Side-chain replacements in a minibinder against an Smr domain-containing protein

The target is an Smr domain-containing protein from a Gemmatimonadota bacterium.

Target sequence: MSTRQRWSGGIADPATEVDLRGQRADEAEMALCRALDGAAVADLRELRVIHGLGTGALRKRVSEVLARDARVEDFRAGRPGEGGHGVTVVRIR

Starting binder sequence: DSQQLERELERQLQQLKDLAIEYLQNDDDDFGILLARVPRQIRLIRTLKLSRRTRRRFFRKYRRFYRRILWLYRRRRRRRRRRRR

All structures and changes in binding described here are computed predictions, not measurements.

What does the replacement R67M do to the starting binder, our initial template?

Result: The design ranks lower. R67, on the binder's third helix, grazes target R93, whereas methionine makes no lasting contact. Even this light touch may be useful, perhaps because arginine can donate hydrogen bonds.

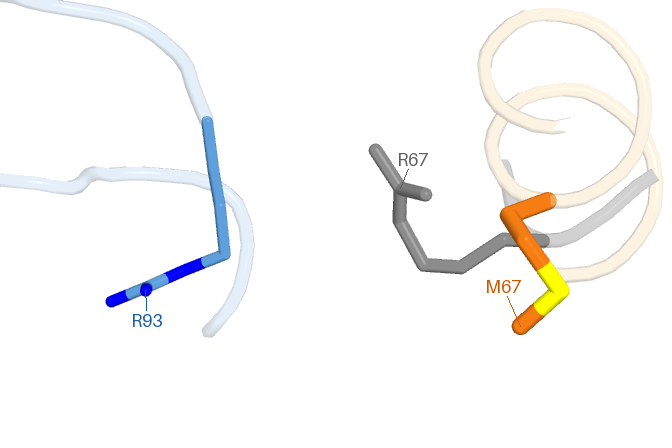
R67M beside target R93, with the old side chain in gray, the new one in orange and the target in blue. Each close-up shows one of several predicted models, with close polar atoms joined by dashes; some don't hold up in repeat predictions, and the text doesn't count them.

How do I21N, L24S and R68Y fare together?

Result: This is a far poorer predicted binder, with no reliable pose. On the first helix, I21 brushes target V41 and L24 rests against D37 and V41. On the third, R68 hydrogen-bonds to the target backbone at A40, L44 and R93 and pairs with D43. The small polar replacements probably uncover the valine, and tyrosine cannot reproduce arginine's network.

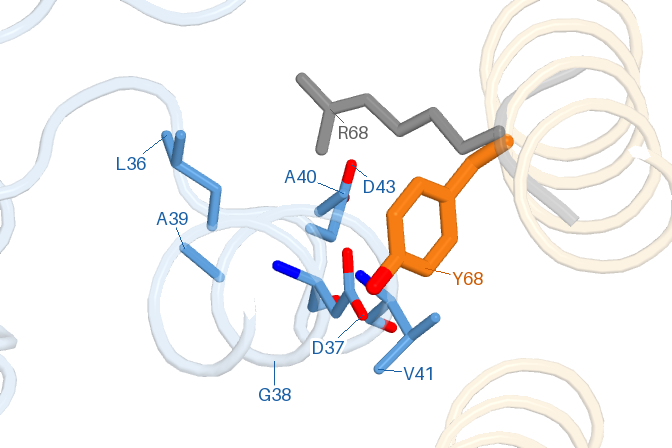
R68Y, overlaid on the template pose, near target D37, A40, V41 and D43.

What about I21L, L24F and R75Y?

Result: The variant ranks far lower and cannot be placed with confidence. Positions 21 and 24 stay hydrophobic, but phenylalanine may crowd target V41. Tyrosine also removes the charge behind R75's salt bridge from the third helix to target D37. The trial cannot separate these effects.

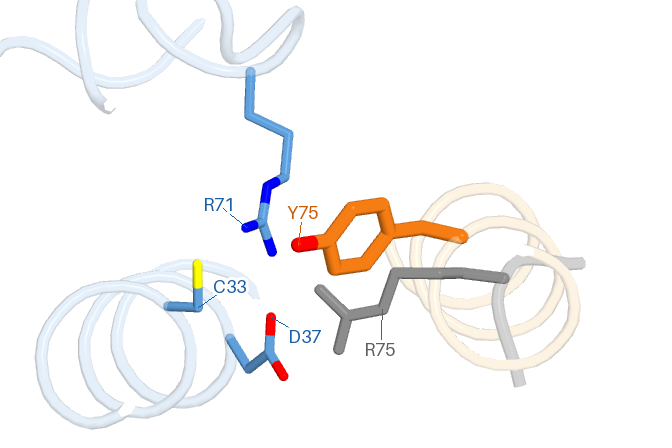
R75Y, laid onto the template pose, with target C33, D37 and R71.

What follows from K17M, F65L and L72Q?

Result: The modelled interface deteriorates sharply, leaving no dependable pose. In the template, first-helix K17 forms a salt bridge with target D43, while third-helix F65 and L72 lie against target V41 and D37, respectively. Shrinking one packing residue and making the other polar could loosen that helix's fit.

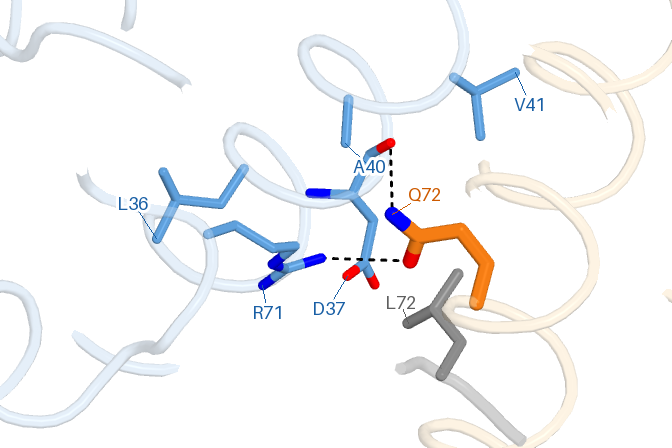
L72Q among target L36, D37, A40, V41 and R71.

How does the combination K17P, R64L and L72I compare?

Result: It ranks much lower, with its placement uncertain. Both K17 and third-helix R64 give up charges that pair with target D43. Proline may also disrupt the first helix, and isoleucine changes the shape presented to target D37.

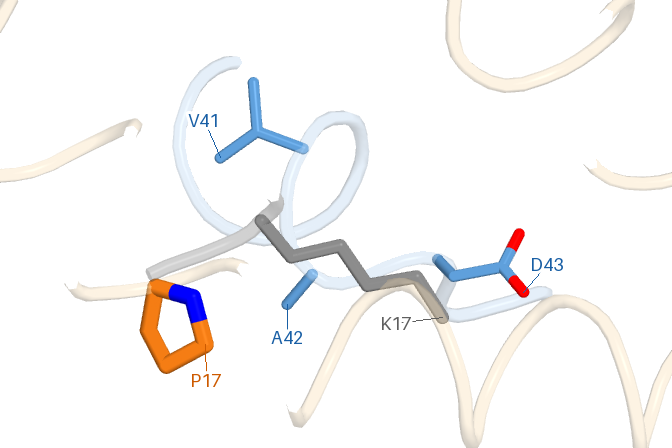
K17P, superimposed on the template pose, near target V41, A42 and D43.

What does L24P do alone?

Result: Predicted binding is far poorer, and no convincing pose emerges. Proline lacks both leucine's reach toward target D37 and V41 and the backbone hydrogen that helps hold a helix together. Lost packing, a distorted helix or both could be responsible.

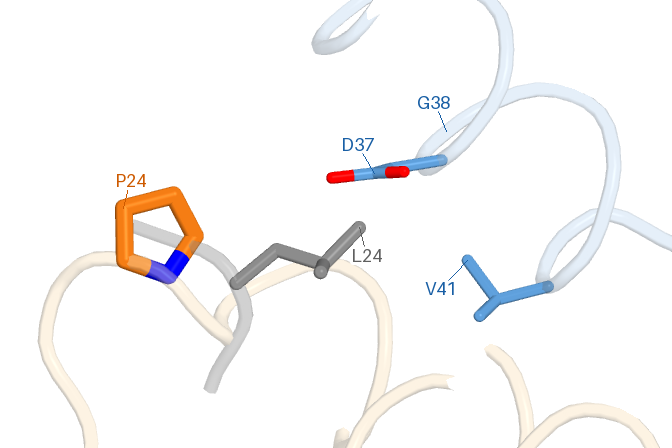
L24P, overlaid on the template pose, facing target D37, G38 and V41.

And F65L on its own?

Result: The modelled interface deteriorates. Phenylalanine sits against target V41, which the smaller leucine scarcely reaches. Binder I21 gains packing with that valine, but apparently not enough to make up for the ring.

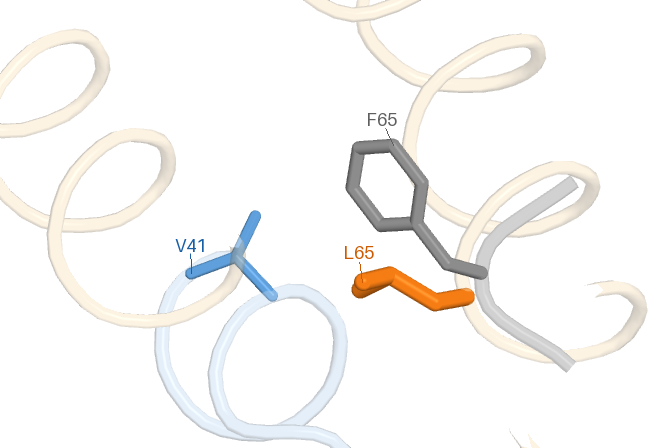
F65L next to target V41.

What happens with W71D?

Result: The design is a poorer predicted binder. The third-helix tryptophan lies against target R71, while aspartate hardly touches it despite the opposite charge. Binder R75 switches its salt bridge from target D37 to D69 and leans on target R71, and binder I21 gains packing with target V41. A broad ring seems to suit the target's arginine better than a short acid.

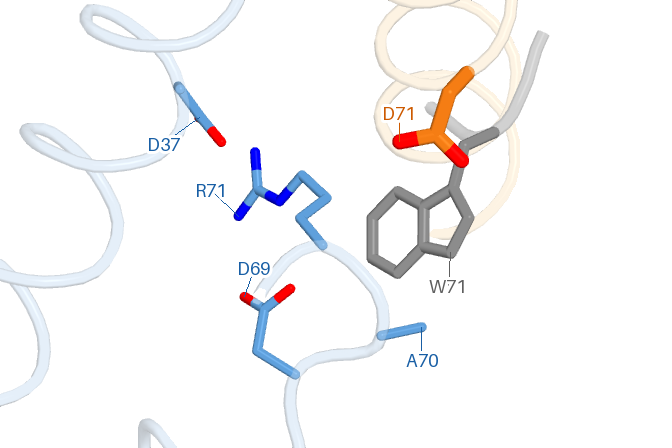
W71D with target D37, D69, A70 and R71.

Where do R64E, L72F and R75T leave the design?

Result: It ranks far below the template, without a trustworthy pose. Glutamate puts a negative charge where R64 pairs with target D43, and threonine cannot keep R75's salt bridge to target D37. Phenylalanine adds bulk beside that same D37. Any of these could contribute.

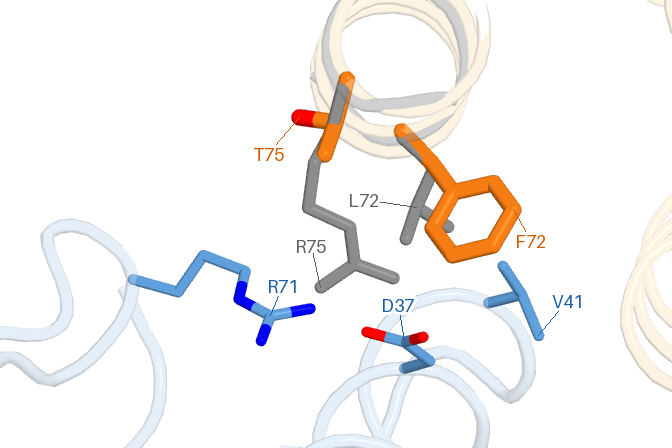
L72F and R75T, laid onto the template pose, near target D37, V41 and R71.

What is the effect of A20Q, R67M and R75Q?

Result: The modelled interface deteriorates greatly, and the binder's position is unresolved. First-helix A20 fits against target V41, where glutamine may be too large. R75Q removes the charge facing target D37, and R67M is already unfavorable alone.

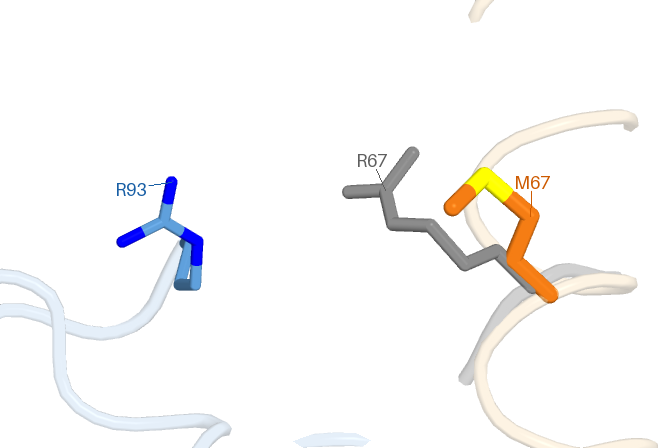
R67M, superimposed on the template pose, beside target R93.

How does the binder respond to A20H, I69F and L72Y?

Result: It becomes a much poorer predicted binder, with no reliable placement. A20 and third-helix I69 both contact target V41, and L72 meets target D37. Each replacement introduces a ring, so overcrowding is plausible, though no single one can be blamed.

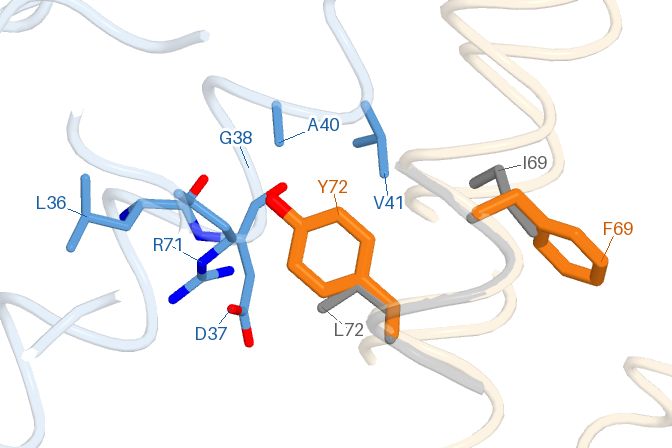
L72Y and I69F, overlaid on the template pose, near target D37, A40, V41 and R71.

What comes of I21M, L24M and R64L?

Result: This trial ranks far lower and yields no clear pose. Flexible methionines may fit around target V41 less well than the branched originals, while leucine at 64 cannot form the salt bridge to target D43.

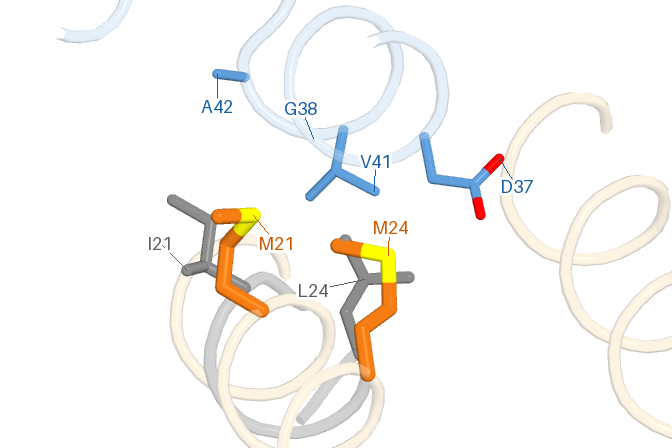
L24M and I21M with target D37, G38, V41 and A42.

What does K17Q change?

Result: The design ranks higher and becomes the template. Lysine's packing and salt bridge with target D43 give way to glancing contacts between glutamine and target V41, A42 and D43. These contacts do not explain the gain, but they suggest that this salt bridge is dispensable.

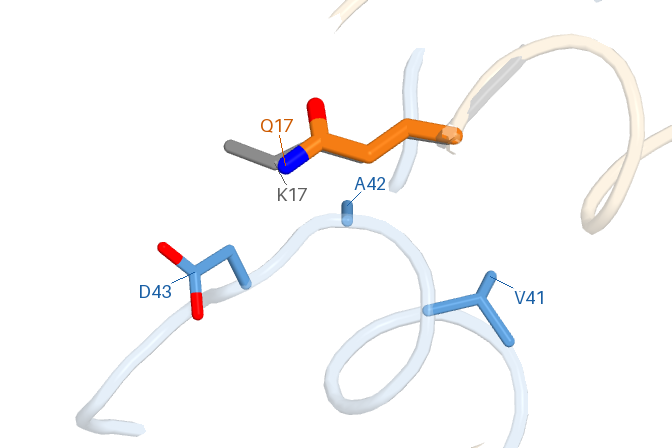
K17Q near target V41, A42 and D43, with the old binder laid onto the new pose.

What happens on adding L19E, R40E and W71F?

Result: The modelled interface improves, and all three join K17Q in the template. Binder positions 19, on the first helix, and 40, on the second, make no sustained target contact before or after. Phenylalanine keeps tryptophan's packing against target R71. The smaller ring may fit better, or the glutamates may temper the binder's strong positive charge; the trial does not distinguish these possibilities.

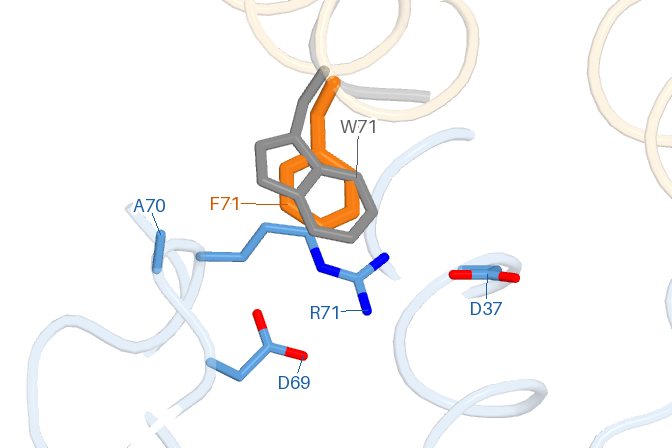
W71F beside target D37, D69, A70 and R71.

How does this template take L72T?

Result: The variant is a far poorer predicted binder. Threonine retains leucine's contact with target D37, adds V41 and hydrogen-bonds to target R71. Binder I21 moves from target V41 to A42, while binder E22 and F31 pick up target I11 and V41, respectively. However, R75 loses its salt bridge to target D37. That loss, or threonine's weaker preference for helices, may outweigh the added contacts.

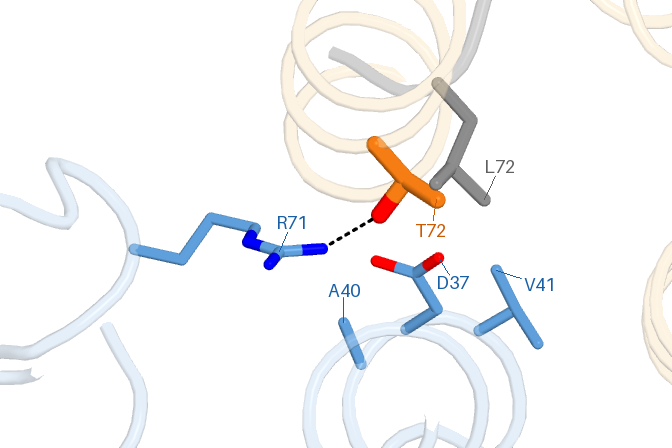
L72T among target D37, A40, V41 and R71.

What about R37D, on the binder's second helix?

Result: It ranks much lower, and no credible pose remains. R37 has no persistent target contact, so the interface offers no direct explanation. Reversing its charge might disturb the binder's own fold.

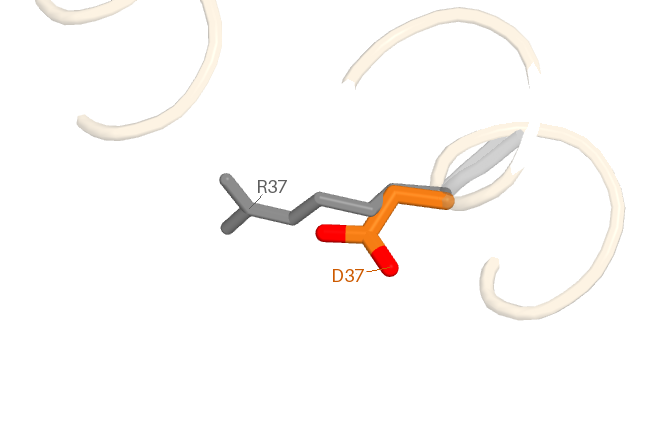
R37D, laid onto the template pose, with no target residue close enough to draw.

How do I21L, L24V and L72T behave together?

Result: The modelled interface deteriorates, and the pose shifts. L21 keeps isoleucine's contacts with target A12 and V41 and adds D13, P14 and G38. V24 still meets target D37 and V41, as does T72, which again hydrogen-bonds to target R71. Despite further packing elsewhere, R75's salt bridge to target D37 is lost again. The drop is smaller than with L72T alone, so the first-helix replacements may partly compensate.

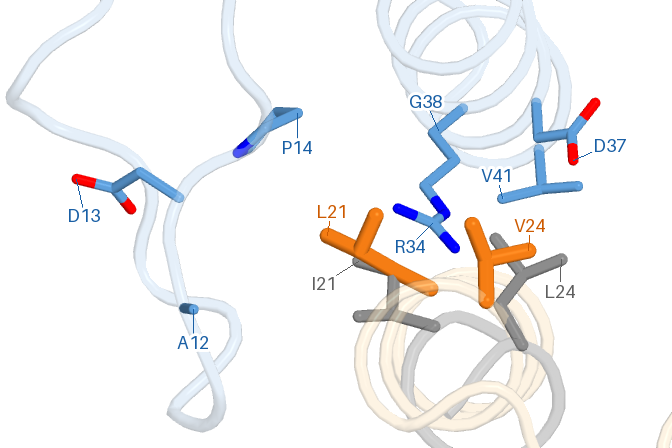
I21L and L24V with target A12, D13, P14, D37, G38 and V41.

What is the effect of Q25E?

Result: The design ranks about the same, and the template keeps Q25. This first-helix glutamine rests on target I11, while glutamate makes no stable contact. Binder R68 also loses its packing with target I92. Neither contact appears to matter much.

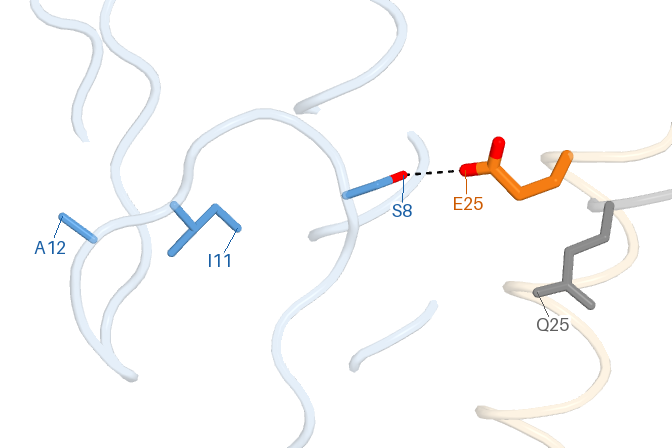
Q25E near target S8, I11 and A12.

The best design overall carries K17Q, L19E, R40E and W71F. It ranks far higher than the start, and its interface is predicted with confidence.

Final binder sequence: DSQQLERELERQLQQLQDEAIEYLQNDDDDFGILLARVPEQIRLIRTLKLSRRTRRRFFRKYRRFYRRILFLYRRRRRRRRRRRR

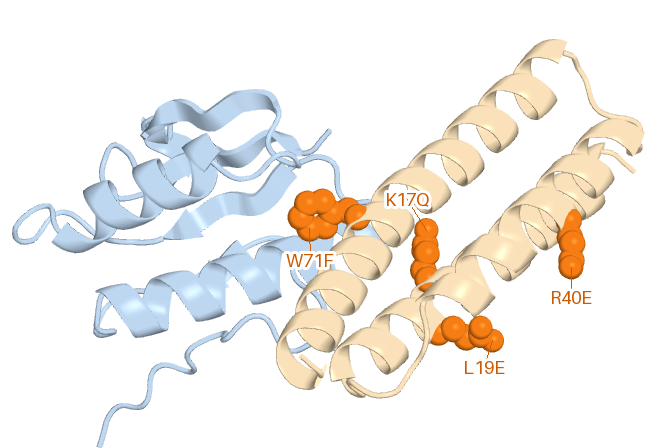
The whole final complex, with the target in pale blue, the binder in pale orange and the side chains of K17Q, L19E, R40E and W71F as orange spheres.

For this target, the predictions favor a compact hydrophobic patch around target V41, built from a small residue at binder position 20 and aliphatic ones at 21, 24 and 69. They prefer phenylalanine to leucine at 65, leucine at 72 against target D37, and an aromatic ring at 71 against target R71. At binder position 17, neutral glutamine is preferred to lysine.

Around that patch, the favored design uses arginines: R64 pairs with target D43, R75 pairs with target D37, and R67 and R68 hydrogen-bond to the target backbone. Positions 20, 21, 64, 68, 69 and 75 change only in combinations, so their individual preferences are less certain.

The models argue against proline in the first helix, against combinations that crowd the patch or make it polar, and against trading the salt bridge to target D37 for extra packing. They also disfavor aspartate in place of binder R37, even though that residue sits away from the interface.